Student: The target is the bacterial chaperone protein DnaJ, or possibly one domain of it: MFKNGTSKTTQIGYVNRNNQKNHGTRGIVGNDHNQVSYKLECMMADCGEVYGSNGTDVFQRKCPTCQGGKPGIGF

The starting design is an antibody Fv: VH: QITLKESGPTLVKPTQTLTLTCTFSGFKSSPRPVRISWIRQPPGKALEWLALIDGRGNKENNPSLKSRLTVTKDTSKNQVVLTMTNMDPVDTATYYCARMRISSPFVYWGQGTLVTVSS VL: DIQMTQSPSSLSTSVGDRVTITCRASQGINNYLAWYQQKPGKAPKLLIYEASKLASGVASRFSGSGSGTDFTFTISSLQPEDVATYFCQQYDDYPYTFGQGTKLEIK

Predicted starting complex, target first:
């Protein structure tokens, strides 16, 4: 079950400036110090990529498929 | 224009294996990140989600049927294939493929194909 | 599995009436709840997603509300073309599960 994080950008339903939507975390460790991975969805038309991201990256995260973002991590 | 279409046999005998193909088109450029679910509906009954496969090949099966279900993807043909073993008359249903998203799961549906399981 | 309990199972009402259908999840599903319309011989059509958001091209007389476990679907003024079966679906956790449906008729 995916849950909210503790910050504004890690709440389920948050959509960042690049149209990436946060769906929460199940507590899997991210690849940055003291971070957990969050499940993100690309809301761009005809994309819909799903990938993991560290919580601190969510604010400016870009889709790895259609926006040239870094590869996703496990989530 | 995104379209999906189911194809395969409409009559299957008990114990046989059903193979259905979903052919999809109209997605922007690459076949990734297409996420396709299979869903069935017995006549007059509720819809039942069966399985999905995503653009990376990750899969989820309904645990009530998982030993019977295999879903595969052929990206070169824009196809997703469902295989369901040991068919029984209770499996008689209309079978759909549909494109899913997490935030709005089934906007695009195929027309459906009725599969009858009968001796 | 998350069970979806929908009520009523059928409903007969008049053109212009307000229609209300409810759906209850066996556990919290946040707002991962969709409403579909299905006419005989057709695939389902998505009307509402995220509990309350209207899908593209869907008439404004359709609406949804709720969060957590209790959800409501409303048709503000029933039209003749709204005769169909309506059902909810949760997409919070696998397996995705559907309500049994509400058959809506005009008397």
């Amino acid at each position: 079950m995916f849950k909210n994080g503790t910050s504004k950008t890690t709440q389920i339903g948050y959509v960042n400036r690049n149209n990436q939507k946060n769906h929460g975390t199940r507590g899997i460790v991210g690849n940055d110090h003291n971070q957990v991975s969050y499940k993100l969805e690309c809301m761009m038309a005809d994309c819909g990529e799903v990938y993991g991201s560290n919580g601190t990256d969510v604010f400016q995260r870009k889709c790895p498929t259609c926006q040239g973002g870094k590869p996703g991590i496990g989530f | 224009q995104i379209t999906l279409k189911e194809s395969g046999p409409t009559l299957v005998k008990p114990t046989q294996t059903l193979t259905l193909t979903c052919t999809f088109s109209g997605f922007k450029s690459s076949p990734r990140p297409v996420r396709i679910s299979w869903i069935r509906q017995p006549p007059g009954k509720a819809l039942e989600w069966l399985a999905l496969i995503d653009g990376r090949g990750n899969k989820e099966n309904n645990p009530s049927l998982k030993s019977r279900l295999t879903v595969t993807k052929d990206t070169s043909k824009n196809q997703v294939v469902l295989t369901m073993t040991n068919m029984d008359p209770v499996d008689t249903a209309t079978y759909y493929c549909a494109r899913m998203r997490i935030s709005s799961p089934f906007v695009y549906w195929g027309q459906g194909t009725l599969v009858t399981v009968s001796s | 599995d998350i069970q979806m309990t929908q009520s009523p199972s059928s409903l007969s009402t008049s053109v212009g009436d307000r229609v209300t259908i409810t759906c209850r999840a066996s556990q919290g599903i946040n707002n991962y709840l969709a409403w579909y319309q299905q006419k005989p011989g057709k695939a389902p059509k998505l009307l509402i997603y995220e509990a309350s958001k209207l899908a593209s091209g869907v008439a404004s007389r359709f609406s949804g509300s709720g969060s957590g476990t209790d959800f409501t679907f409303t048709i503000s003024s029933l039209q003749p073309e709204d005769v169909a079966t309506y059902f909810c679906q949760q997409y919070d956790d696998y397996p995705y599960t559907f309500g049994q449906g509400t058959k809506l008729e005009i008397k």

How does it sit on the target?

Tutor: It has no reliable predicted placement, so we cannot say what any of its residues touches. Every structure and binding effect we discuss is computed, not measured. Residues are numbered sequentially along each chain, rather than by an antibody scheme.

Student: The first candidate is heavy R101->L, in CDR-H3. What happens?

Tutor: The arginine has no known partner, and replacing it gives a poorer predicted binder. The placement stays uncertain. Leucine gives up charge and side-chain hydrogen bonding, but no contact shows whether that is the cause.

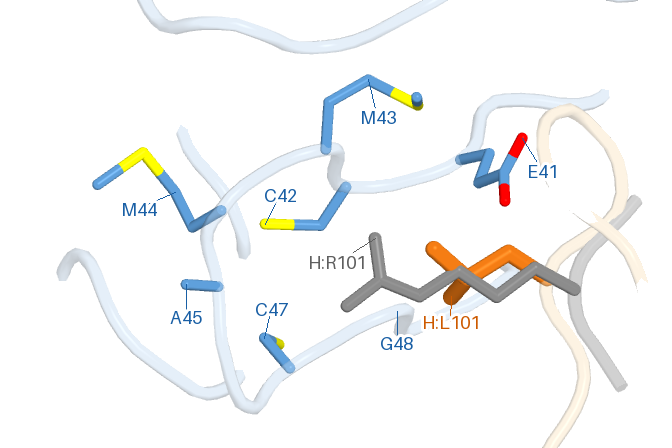
Heavy R101->L is shown near target E41, C42, M44 and A45, with the old side chain gray, the new one orange and target residues blue. Throughout, dashed lines are the polar contacts of just the one model drawn; the description keeps to bonds found in a majority of the models.

Student: What if heavy P33->L, in CDR-H1, accompanies heavy R101->L?

Tutor: Neither original residue has contacts we can trust. The pair is a poorer predicted binder than the start, with no settled pose. Since the heavy 101 change is unfavorable alone, this says little about the proline.

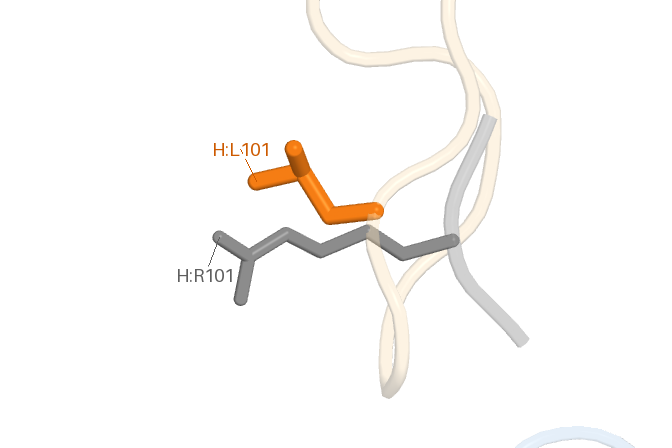
Heavy R101->L is shown with the old binder laid onto the new pose and no target residue close enough to draw.

Student: And heavy S103->R, in CDR-H3?

Tutor: The serine's partners are unknown at this stage. Arginine makes a poorer predicted binder, still without a dependable placement. Its bulk or charge may be unwelcome, though that is a guess from chemistry.

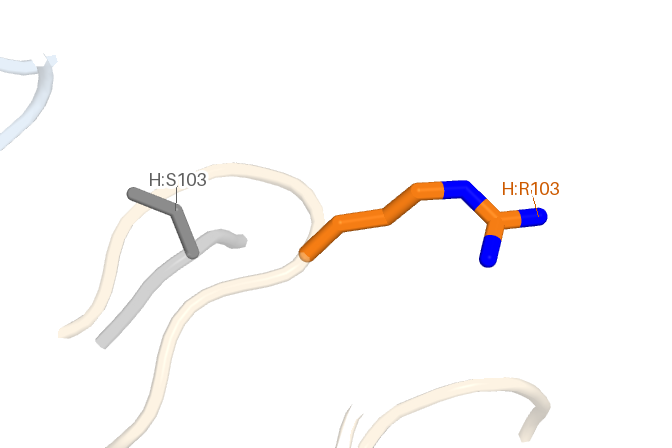
Heavy S103->R appears with the old binder overlaid on the new pose and no target residue within drawing range.

Student: How does heavy P33->D fare on its own?

Tutor: This trades a rigid ring, whose contacts are undefined, for a short acid. The result is a poorer predicted binder with an unresolved pose. Proline restricts the backbone, so it may help shape CDR-H1.

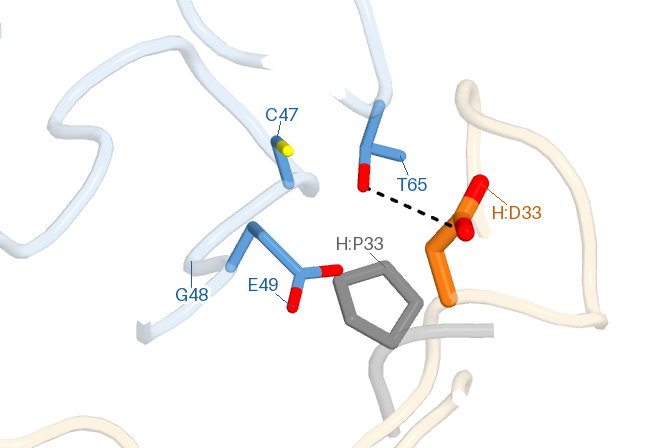
Heavy P33->D is shown beside target C47, G48, E49 and T65.

Student: What about heavy P33->Q together with heavy R35->Y?

Tutor: Both lie in CDR-H1, with no established partners. This candidate is a poorer predicted binder and cannot be placed reliably. That fits a useful role for the proline, but the two effects cannot be separated.

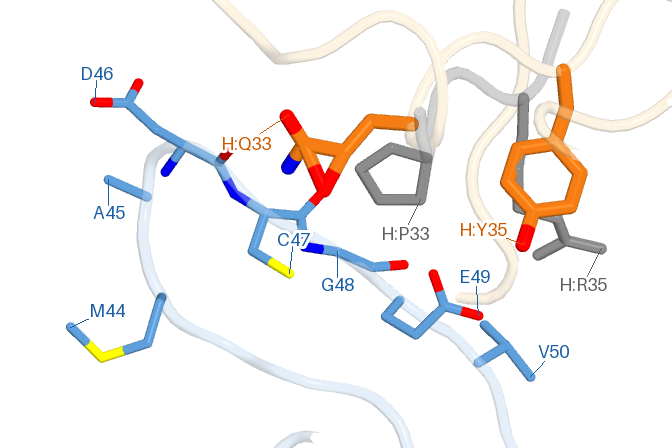
Heavy P33->Q and R35->Y are shown along the target stretch from M44 to V50.

Student: Suppose the change is heavy S103->M, which adds no charge?

Tutor: We still have no contacts for the serine. With methionine, the design is a poorer predicted binder, and its position remains unclear. Both a charged and a neutral long side chain lose, which suggests that small size or the hydroxyl matters.

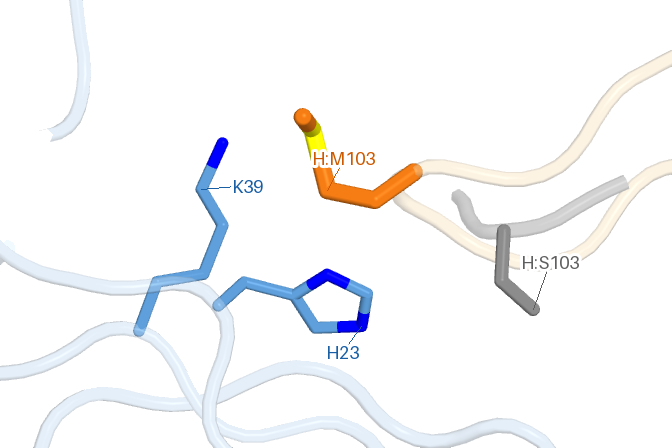
Heavy S103->M is shown near target H23 and K39, with the old binder laid onto the new pose.

Student: What does heavy R56->Y do in CDR-H2?

Tutor: It puts an aromatic ring in place of an arginine with no assignable contacts. A poorer predicted binder results, with no trustworthy pose to explain why. The start remains the working design.

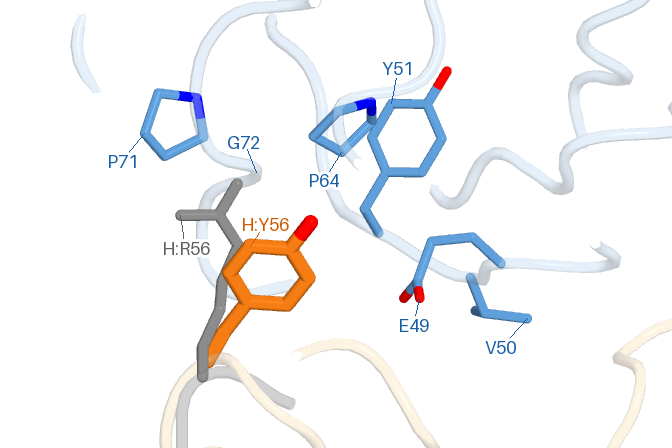
Heavy R56->Y is shown near target E49, V50, Y51 and P64, with the old binder overlaid on the new pose.

Student: On the other chain, what about light N31->Y?

Tutor: This CDR-L1 asparagine likewise has no defined partner. The candidate is a better predicted binder and becomes the working design. There is now a credible pose, in which the tyrosine rests against target I12 and hydrogen bonds to the backbone of target G13. Its ring probably offers the isoleucine a broad nonpolar surface that asparagine lacks.

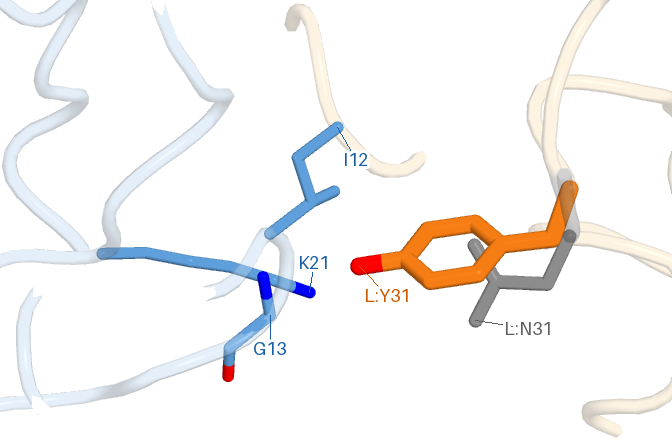
Light N31->Y is shown with target I12, G13 and K21.

Student: With that tyrosine carried forward, how does heavy S103->G do?

Tutor: In the working design, the serine hydrogen bonds to target E41 through both its side chain and its backbone. Glycine makes a far poorer predicted binder, and the pose becomes uncertain again. It removes the hydroxyl and may loosen the loop. Alongside the arginine and methionine results, this suggests that the position needs a compact hydrogen-bonding side chain, and that smallness alone is not enough.

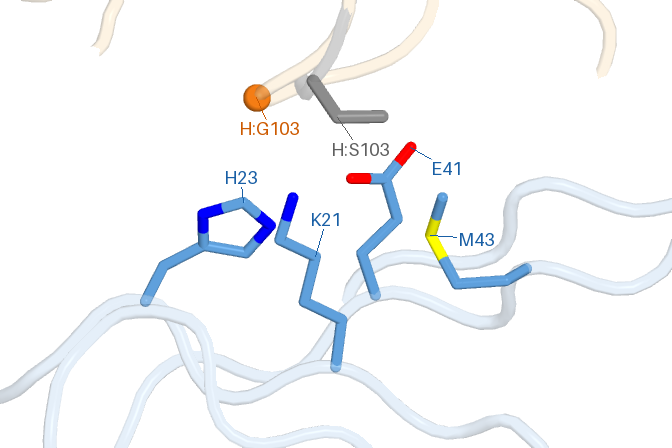
Heavy S103->G is shown with target K21, H23, E41 and M43.

Student: What follows from heavy S29->H plus heavy R32->Y?

Tutor: In CDR-H1, the serine only grazes target D46, and the arginine makes no lasting contact. The candidate is a poorer predicted binder and loses its reliable placement. Such sparse contacts do not explain the loss, and neither change can be singled out.

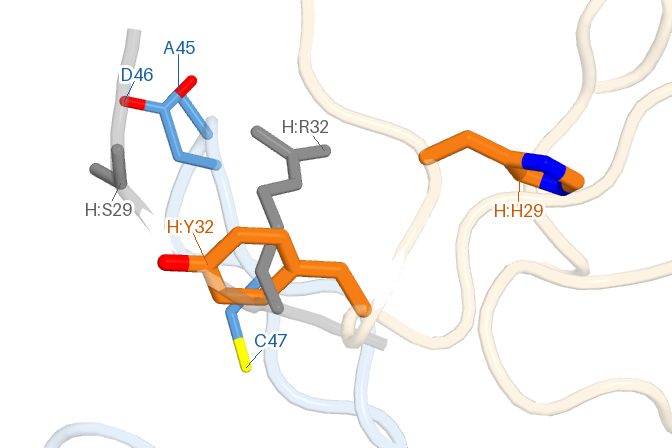
Heavy R32->Y and S29->H are shown near target A45, D46 and C47.

Student: How about heavy G55->S with light Y91->A?

Tutor: Neither the CDR-H2 glycine nor the CDR-L3 tyrosine touches the target consistently. Together the changes give a far better predicted binder, and both enter the working design. Heavy S55 hydrogen bonds to target E49, while light A91 has no regular target partner. Elsewhere, heavy S103 gains a hydrogen bond to target K21, and heavy R56 loses its salt bridge with target E49. The new hydroxyl may suit that acid, and the smaller alanine may let the loops settle differently, but the credit belongs to the pair.

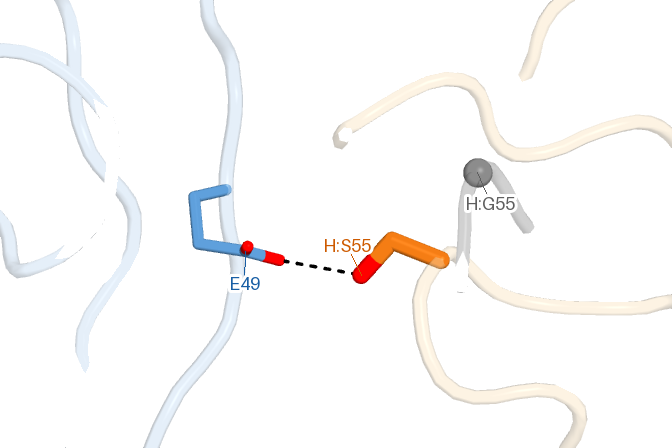
Heavy G55->S is shown beside target E49.

Student: What happens with heavy R99->Y and heavy I102->D, both in CDR-H3?

Tutor: The arginine hydrogen bonds to the backbone of target C47, and the isoleucine nestles among target H23, K39, E41 and V50. This is a far poorer predicted binder. Heavy Y99 keeps the bond to target C47. Heavy D102 lies against target H23, forms a salt bridge with target K39 and bonds through its backbone to target E41, but no longer packs against target V50. Heavy S103 also gains contact with target M43. The salt bridge may not repay the lost nonpolar packing and the cost of stripping water from an acid, although the tyrosine could share the blame.

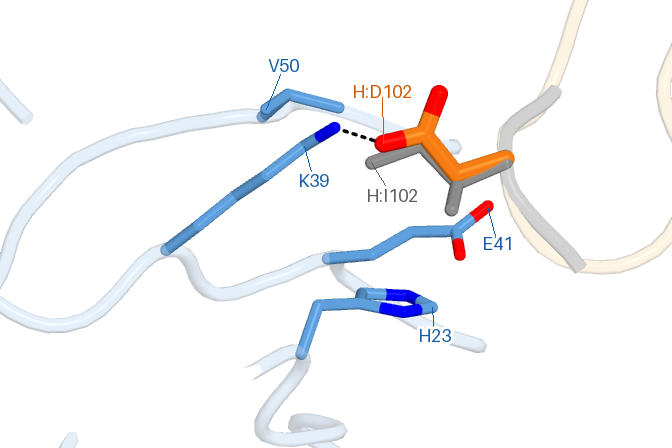
Heavy I102->D is shown among target H23, K39, E41 and V50.

Student: And heavy S30->M?

Tutor: That CDR-H1 serine has no persistent target contact. The candidate is about as good a predicted binder as the working design, so serine stays. Methionine finds no steady partner either. Heavy R32 gains a hydrogen bond to the backbone of target D46, with no evident net benefit.

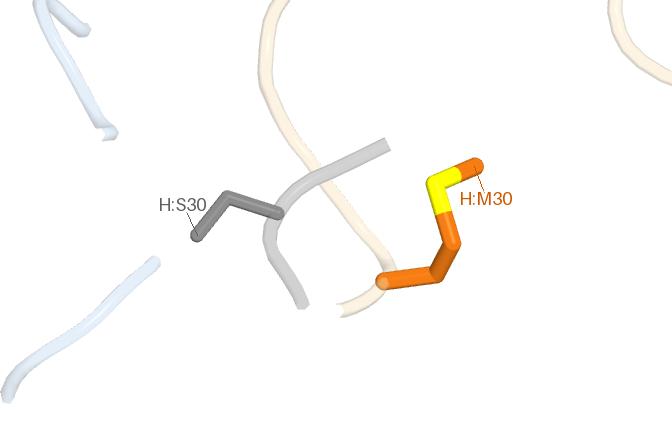
Heavy S30->M is shown with the old binder laid onto the new pose and no target residue near enough to include.

Student: What about heavy R35->M combined with heavy S55->R?

Tutor: Heavy R35 leans on target V50, and heavy S55 has its hydrogen bond to target E49. Changing both yields a poorer predicted binder. The new arginine forms a salt bridge with target E49, but the methionine only brushes target V50, and heavy P33 loses its packing against target E49. The long arginine may disturb its neighbors, or the thinner contact at heavy 35 may be responsible.

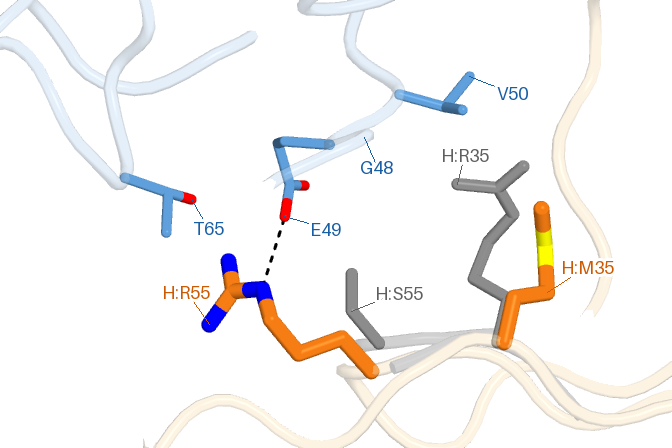
Heavy S55->R and R35->M are shown with target G48, E49, V50 and T65.

Student: How does light Y94->P turn out?

Tutor: This CDR-L3 tyrosine has no stable contact with the target. Proline makes the design a better predicted binder and is carried forward. It has no stable contact either, so the contacts do not account for the gain. Stiffening the loop in a helpful shape is one possibility.

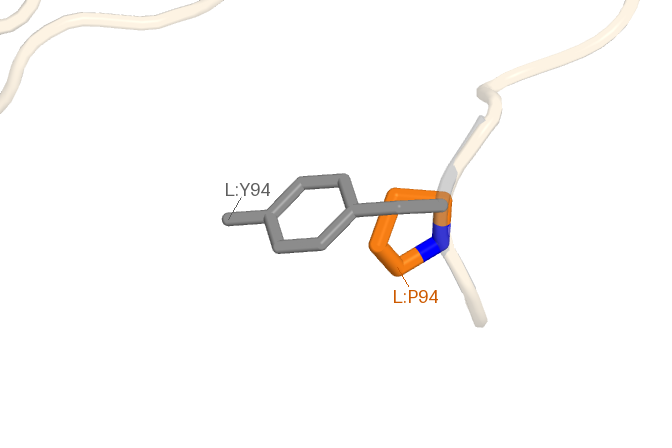
Light Y94->P is shown with no target residue close enough to draw.

Student: What does light Y31->T do?

Tutor: The tyrosine lies against target I12. With threonine the candidate is a poorer predicted binder, and the position no longer holds any steady contact. Tyrosine outperforms both asparagine and threonine here, probably because those shorter side chains cannot cover the isoleucine.

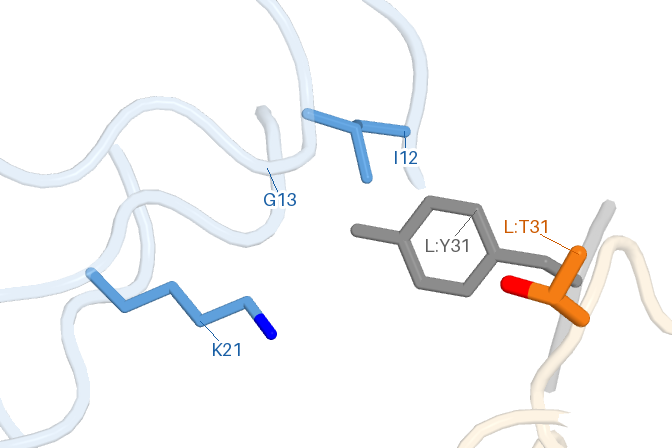
Light Y31->T is shown with target I12, G13 and K21.

Student: And heavy R35->L by itself?

Tutor: The arginine rests against target V50. Swapping it produces a poorer predicted binder. Leucine only skims target G48, E49 and V50, and heavy R101 loses its hydrogen bond to the backbone of target M44. Arginine may provide both reach and support for neighboring CDR-H3. The tyrosine and methionine candidates fit a preference for arginine, though each carries a second change.

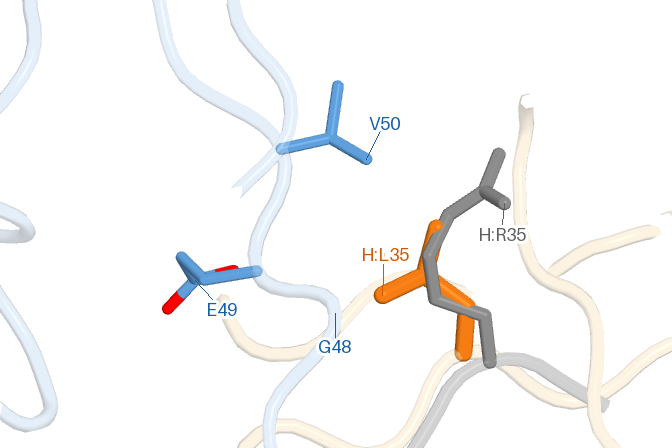
Heavy R35->L is shown near target G48, E49 and V50.

Student: Which design comes out best overall?

Tutor: It carries heavy G55->S with light N31->Y, Y91->A and Y94->P: VH: QITLKESGPTLVKPTQTLTLTCTFSGFKSSPRPVRISWIRQPPGKALEWLALIDSRGNKENNPSLKSRLTVTKDTSKNQVVLTMTNMDPVDTATYYCARMRISSPFVYWGQGTLVTVSS VL: DIQMTQSPSSLSTSVGDRVTITCRASQGINYYLAWYQQKPGKAPKLLIYEASKLASGVASRFSGSGSGTDFTFTISSLQPEDVATYFCQQADDPPYTFGQGTKLEIK

It is a far better predicted binder than the start, though confidence in its modelled interface is only moderate.

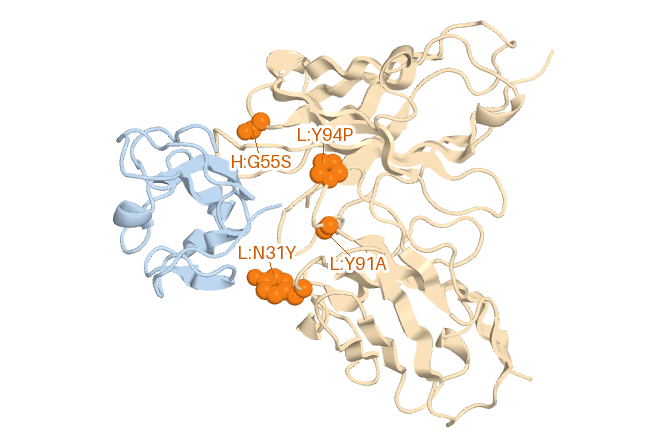
The whole final complex is shown with the target pale blue, the binder pale orange and the side chains that differ from the start as orange spheres.

Student: So what does this target want from a binder?

Tutor: The predictions favor an interface centered on CDR-H3 and target E41. At heavy 101, arginine forms a salt bridge with that acid and hydrogen bonds to the backbone of target C42, M44 and A45, which a leucine side chain cannot do. At heavy 102, nonpolar isoleucine fits among target H23, K39, E41 and V50. At heavy 103, a small serine hydrogen bonds to target K21 and E41. Heavy R99 adds a bond to the backbone of target C47.

Around that center, they favor proline at heavy 33 against target C47, E49 and T65, and arginine at heavy 35 against target V50, while heavy R32 meets target D46. A small hydrogen-bond donor at heavy 55 appears to suit target E49, at least alongside light A91. On the light chain, they favor an aromatic ring at 31 over target I12, and proline at 94 despite its lack of direct contact. Light Y32 meets target I12 and H23, and light E50 pairs with target K21, while light K53 sits near that same positive charge. None of those three is varied here.

The predictions argue against shortening light Y31, replacing heavy P33, R35 or R101, and either enlarging or removing the side chain of heavy S103. They also suggest caution about trading close packing for a salt bridge, since the paired changes that put charge at heavy 55 or 102 both give poorer predicted binders.